Engineer: How does a nanobody cover an exposed tryptophan while satisfying the polar groups beside it? That is the problem posed by this OmpR/PhoB-type domain-containing protein from Eubacteriales.

Target: MQDGEEQILKSILSFLSDTFEITLVEPEQSVKVDFPGLTIFPFERKVMVEGEEVSFTLHEFDLLLFLSSHPQQVFTKKQLYEAVWEDLPIHVDAKVECIISSIRKKLREYAAKEYIKTIWGVGYKFDPS

Starting nanobody: QVQLVESGGGLVQAGGSLRLSCAASGSTSSIYNMGWYRQAPGKQRDFLAVINRGGSTRYADSVKGRFTISRDNAKNTAYLQMNSLKVEDTAVYYCAANDGEYGDPAYWGQGTQVTVSS

A model of the two together, with the target as the first chain:
Amino acid sequence: MQDGEEQILKSILSFLSDTFEITLVEPEQSVKVDFPGLTIFPFERKVMVEGEEVSFTLHEFDLLLFLSSHPQQVFTKKQLYEAVWEDLPIHVDAKVECIISSIRKKLREYAAKEYIKTIWGVGYKFDPS
Amino acid sequence: QVQLVESGGGLVQAGGSLRLSCAASGSTSSIYNMGWYRQAPGKQRDFLAVINRGGSTRYADSVKGRFTISRDNAKNTAYLQMNSLKVEDTAVYYCAANDGEYGDPAYWGQGTQVTVSS
Repeated sequence: MQDGEEQILKSILSFLSDTFEITLVEPEQSVKVDFPGLTIFPFERKVMVEGEEVSFTLHEFDLLLFLSSHPQQVFTKKQLYEAVWEDLPIHVDAKVECIISSIRKKLREYAAKEYIKTIWGVGYKFDPS
Repeated sequence: QVQLVESGGGLVQAGGSLRLSCAASGSTSSIYNMGWYRQAPGKQRDFLAVINRGGSTRYADSVKGRFTISRDNAKNTAYLQMNSLKVEDTAVYYCAANDGEYGDPAYWGQGTQVTVSS
């Protein structure tokens, strides 16, 4: 089984220090990353916003997971592109802006809190507070 | 459906001052942030300053202390007071605005040329 999710999931499992429990129990218990009003399930590629499951595309999920894995860190559009896209860096700013806008629209449908914040002149950060 | 129009650009000697204006029209009640960027020939567009609806500001380090952004919400106009101008400040200056506290710039003006001569 070879997909890009395996490397992301292994990194998150190592970070959470609960990776060995997953090997002993079939996946009835998911690893999750939890914030006020927002829960991300990396293995299932599932996002719950205020208790509702919300569907995200490949790049939307990967970008949200990357940002939420580094709370408060400011990333440039180029840094976000390099972390999430596997192709040549063409139209970097437009692609990142489009995906951020789509993520925000989907989160706003269920939550009043702004999780992703724009720092004009710099880029974006995840701030769940 | 917001239009931004810059004015106040021109030729000025080094050490001088200029005040730029950015008048917003259209659906202006939705505007939250207003700000300024500039672009010199052959360079990327650089952030200068932003002011939110409540008057809070942020500046790029390169202009902090020399440039001041202000805003008249009744006139839907933002201003950039530029003091102690340097030849390096020569650029096209753009106004930008958006509809939310945490969003990207969504509306852009056409730009106004500022040229600083020595």

Analyst: All structures and binding outcomes here are computed, not measured. Numbering is sequential along each chain, without an antibody scheme. The binder surrounds target Trp120 with Asn33, Tyr37, Phe47, Val50, Ala96, Asn98 and Pro105, while its CDR3 loop hydrogen-bonds to target Arg104, Thr118 and Tyr124.

Engineer: What does Y102N do in CDR3?

Analyst: Tyr102 rests against target Lys117, and its backbone hydrogen-bonds to target Arg104 and Thr118. Predicted binding is stronger with asparagine, which is carried forward. Those contacts persist, so they do not explain the gain, though binder Asp104 now forms a salt bridge with target Arg104.

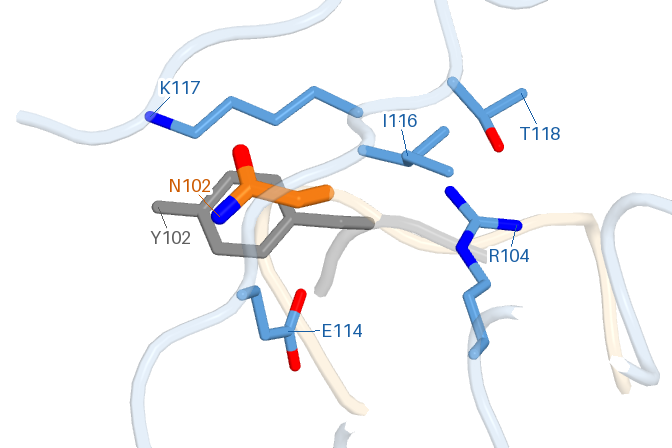
Y102N beside target Arg104, Lys117 and Thr118, with the old side chain gray, the new one orange and target residues blue. These views use one predicted model apiece and draw its polar contacts as dashes; the text counts only contacts that most of the models share.

Engineer: And G103D next door?

Analyst: Gly103 hydrogen-bonds through its backbone to target Trp120. The variant ranks far worse and cannot be placed reliably. This version of the loop may need glycine's flexibility.

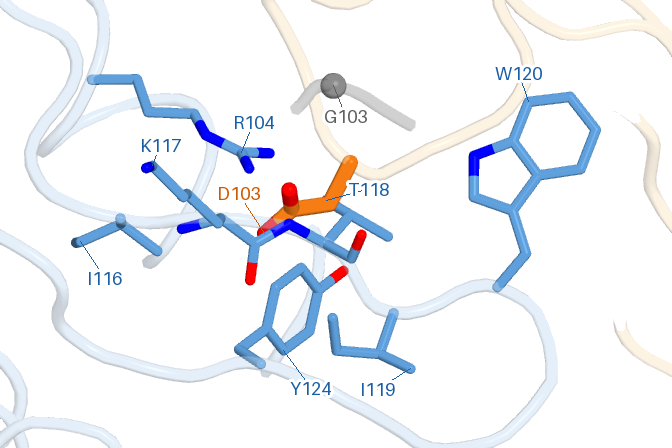
G103D overlaid on the earlier pose, near target Arg104 and Trp120.

Engineer: What about N33D, G103S and D104N together?

Analyst: Asn33 in CDR1 and Gly103 contact target Trp120, while Asp104 bonds to target Arg104, Thr118 and Tyr124. The modelled interface deteriorates sharply, leaving no dependable contacts. Losing the salt bridge could contribute, but no substitution is isolated.

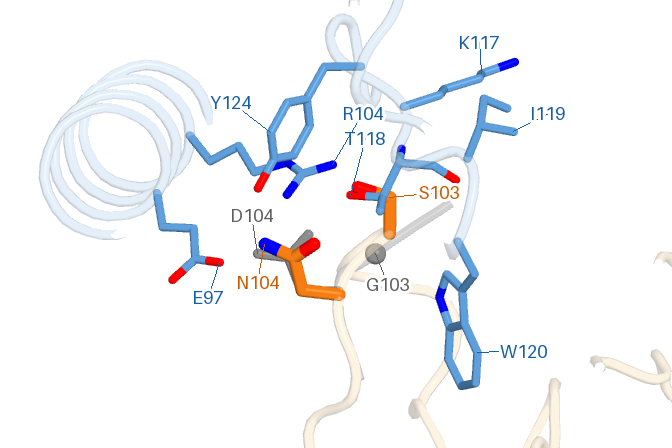
D104N and G103S on the earlier pose, with target Arg104, Thr118 and Tyr124.

Engineer: Suppose G103S comes with N98L and N102D.

Analyst: Asn98 and Gly103 meet target Trp120, and Asn102 holds target Arg104 and Thr118 through its backbone. Predicted binding is much weaker, with the placement uncertain. Replacing glycine is again one possible cause.

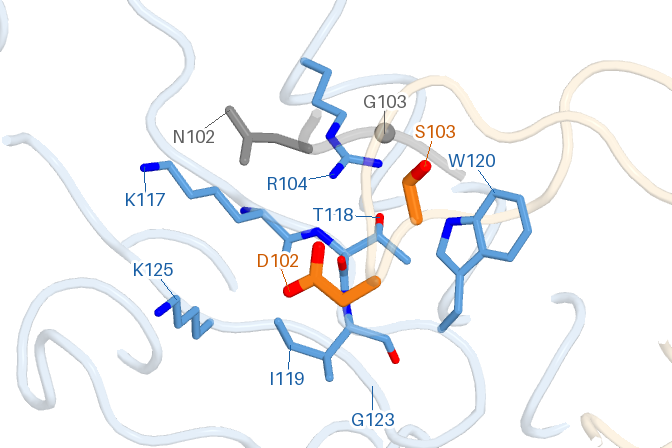
N102D and G103S on the earlier pose, near target Lys117 and Thr118.

Engineer: How does G100L fare?

Analyst: Gly100 in CDR3 has no lasting contact with the target. Leucine ranks far worse, and no clear arrangement emerges. Lost contacts cannot explain that, so loop shape may be involved.

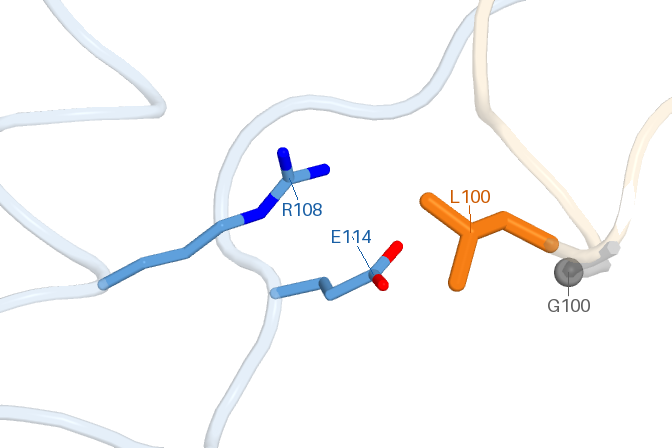
G100L on the earlier pose, near target Arg108 and Glu114.

Engineer: What about reversing a CDR2 charge with R58E?

Analyst: Arg58 lies against target Ile119 and Trp120 and hydrogen-bonds to the tryptophan's backbone. The modelled interface deteriorates badly, and its geometry becomes unreliable. The shorter glutamate probably cannot replace arginine's reach or hydrogen-bond donors.

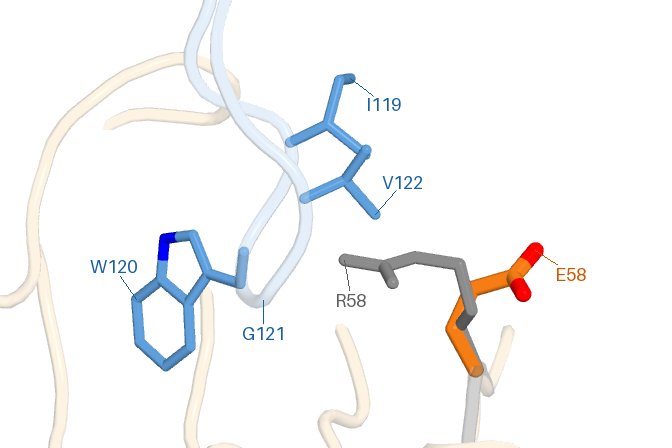
R58E on the earlier pose, beside target Ile119 and Trp120.

Engineer: And N33S, N52S and N102F?

Analyst: Asn33 touches target Trp120, Asn102 lies against target Lys117, and Asn52 in CDR2 has no consistent partner. This ranks far below the best design so far, without a trustworthy placement. Serine at 33 might cover the tryptophan less well, but the effects cannot be separated.

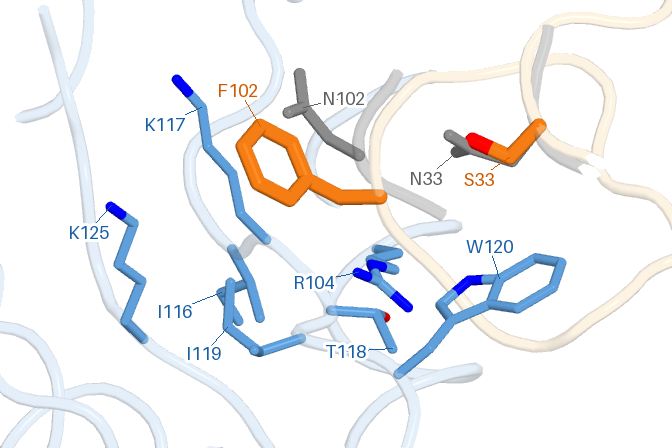
N102F and N33S on the earlier pose, with target Lys117 and Trp120.

Engineer: What happens with M34V, A96I and A97V?

Analyst: Ala96 sits against target Trp120, which Met34 and Ala97 only graze. Predicted binding weakens greatly, and the new contacts are uncertain. Branched side chains may crowd the tryptophan's pocket.

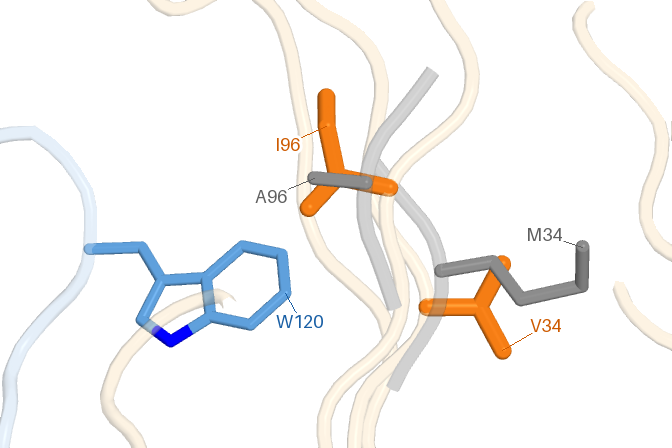
A96I and M34V around target Trp120.

Engineer: What if G100L, N102F and G103D are combined?

Analyst: Gly100 has no steady partner, while the backbones of Asn102 and Gly103 engage target Arg104, Thr118 and Trp120. Predicted binding is far stronger, making this the best design so far, and all three are carried forward. The backbone bonds survive, Phe102 rests on target Lys117, and Leu100 brushes target Arg108. Asp103 gains salt bridges to target Arg104 and Arg108, which plausibly outweigh repulsion from target Glu114 nearby. Since G100L and G103D each rank far worse alone, the substitutions appear to cooperate, perhaps by settling the loop so that the aspartate faces the arginines.

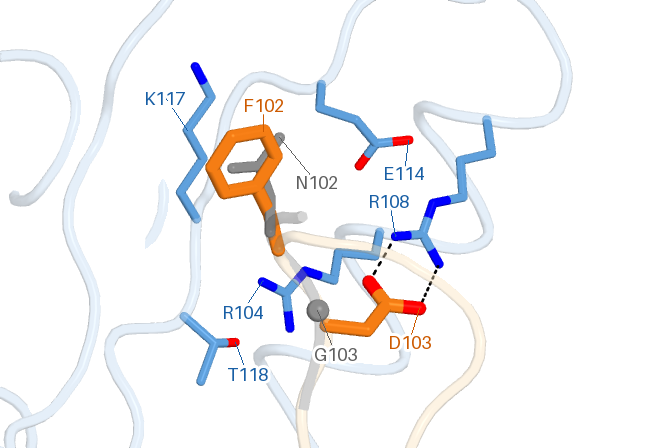
N102F and G103D with target Arg104, Arg108, Glu114 and Lys117.

Engineer: From there, what does N52T do?

Analyst: Asn52 makes no sustained target contact. The ranking is essentially unchanged, so asparagine stays. Threonine also finds no partner, which probably explains the tolerance.

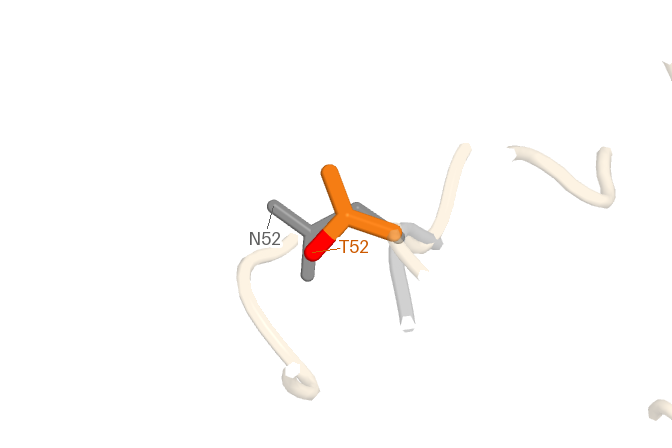
N52T, with no target residue close enough to draw.

Engineer: How about G35L, A96I and L100D?

Analyst: Ala96 contacts target Trp120, Gly35 skims it, and Leu100 lightly touches target Arg108. The variant ranks far worse and has no dependable placement. Aspartate might seem suited to the arginine, but added bulk around the tryptophan could override any benefit.

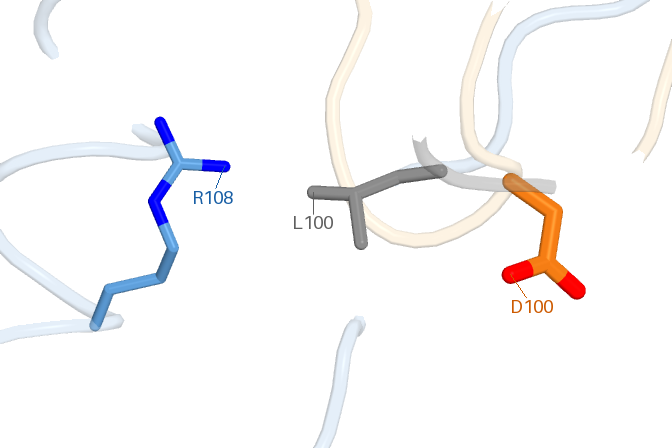
L100D near target Arg108.

Engineer: And M34L, N98L and F102S?

Analyst: Asn98 and, marginally, Met34 touch target Trp120, while Phe102 covers target Lys117. Predicted binding drops steeply, leaving the geometry unresolved. Either an altered pocket or lost support for CDR3 could be responsible.

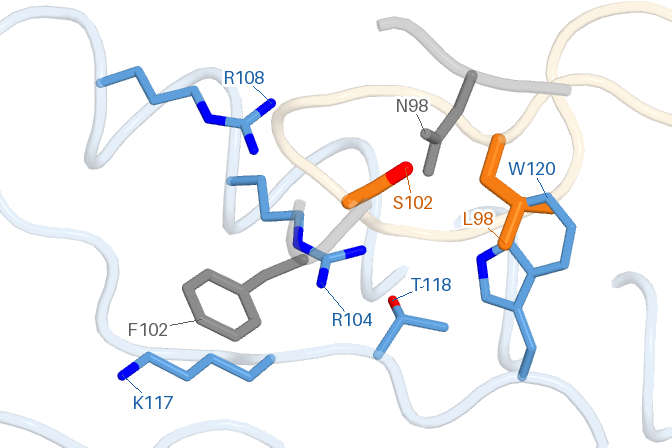
F102S and N98L on the earlier pose, with target Lys117 and Trp120.

Engineer: What comes of N33F, R58K and A96N?

Analyst: All three original residues contact target Trp120, with Arg58 also reaching target Ile119. The modelled interface is much poorer, and its contacts cannot be trusted. Lysine keeps the charge but may miss the backbone bond, and the other two may overfill the pocket.

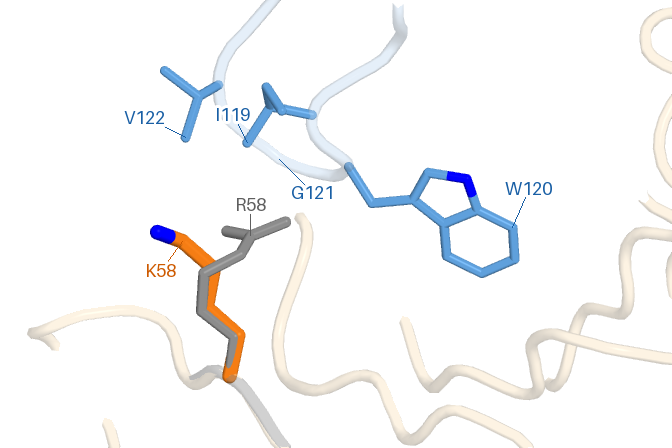
R58K on the earlier pose, beside target Ile119 and Trp120.

Engineer: What about N98S, F102G and D103Y?

Analyst: Asn98 meets target Trp120, Phe102 meets target Lys117, and Asp103 pairs with target Arg104 and Arg108. The ranking falls a long way, with no convincing complex. Tyrosine cannot form those salt bridges, which is likely part of the loss.

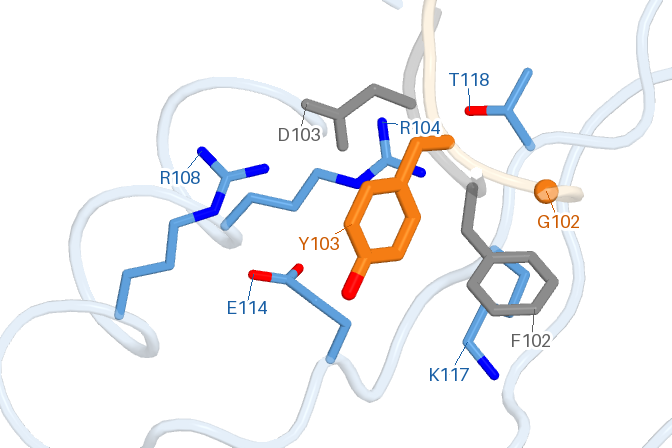
D103Y and F102G with target Arg104, Arg108 and Lys117.

Engineer: And T28V in CDR1?

Analyst: Thr28 has no regular target partner. Predicted binding stays about level, and the substitution is not kept. Valine makes no lasting contact either, suggesting that the hydroxyl matters little here.

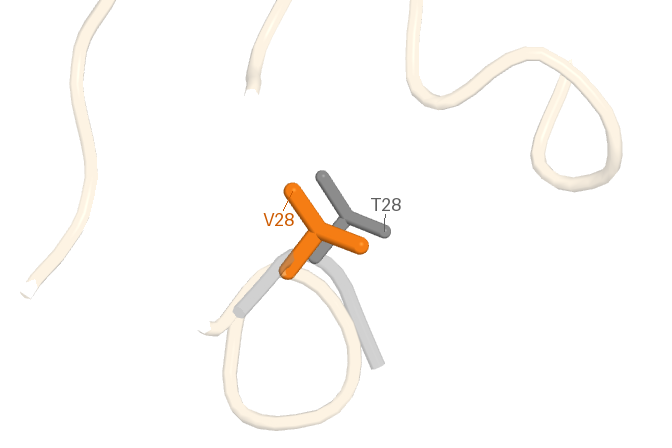
T28V, with no target residue within drawing range.

Engineer: What does N98D do alone?

Analyst: Asn98 lies against target Trp120. Aspartate ranks far worse, and the binder's position becomes uncertain. The side chains are similar in size, so the likely cost is placing a charge beside the ring or losing the amide's hydrogen-bond donor.

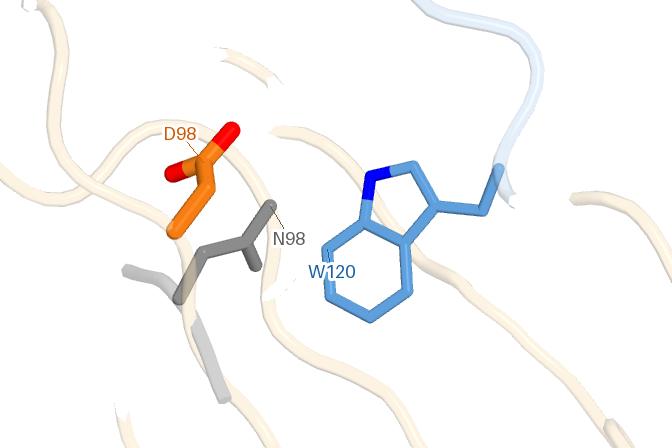
N98D beside target Trp120.

Engineer: And G35Y, V50E and P105V?

Analyst: Val50 and Pro105 flank target Trp120, with Gly35 just touching it. The modelled interface deteriorates severely, and no reliable arrangement remains. Extra bulk, a charge in the pocket and the loss of proline's rigidity could each contribute.

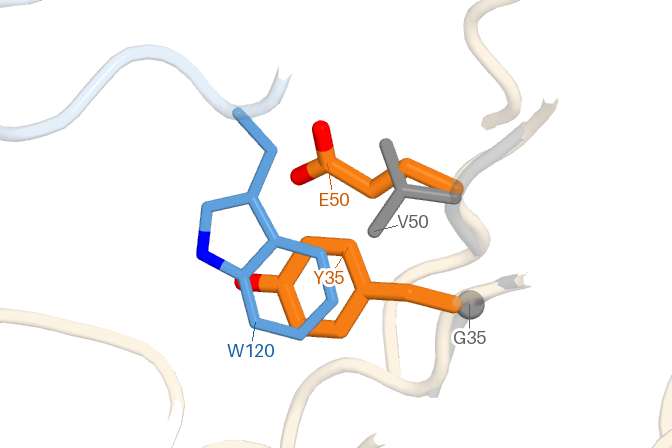
V50E and G35Y on the earlier pose, around target Trp120.

Engineer: Which design is best overall?

Analyst: The one carrying G100L, Y102F and G103D relative to the start. Its predicted binding is far stronger than the starting nanobody's, and its interface is modelled with confidence.

Final design: QVQLVESGGGLVQAGGSLRLSCAASGSTSSIYNMGWYRQAPGKQRDFLAVINRGGSTRYADSVKGRFTISRDNAKNTAYLQMNSLKVEDTAVYYCAANDLEFDDPAYWGQGTQVTVSS

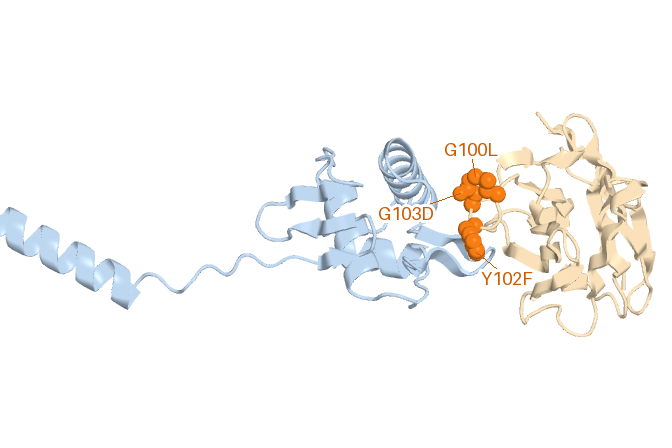
The final complex, with the target pale blue, the binder pale orange and side chains that differ from the start as orange spheres.

Engineer: So what does this target want from a binder?

Analyst: The predictions favor a snug, uncharged pocket for target Trp120, built from the binder's aromatic Tyr37 and Phe47, compact Val50, Ala96 and Pro105, and neutral amides at 33 and 98. Binder Arg58 adds a hydrogen bond to the tryptophan's backbone. Of these positions, only 58 and 98 are varied alone, so the others rest on contacts or combined substitutions.

In CDR3, they favor backbone hydrogen bonds from 102 and 103, and aspartates at 103 and 104 facing the target's basic patch, Arg104 and Arg108. Asp103 is favored only in the company of hydrophobic Leu100 and Phe102, so those three are best kept together. Binder positions 28 and 52 tolerate the mild substitutions tried. The predictions argue against acids at 58 or 98 and, less directly, against crowding the pocket or removing the loop's salt bridges.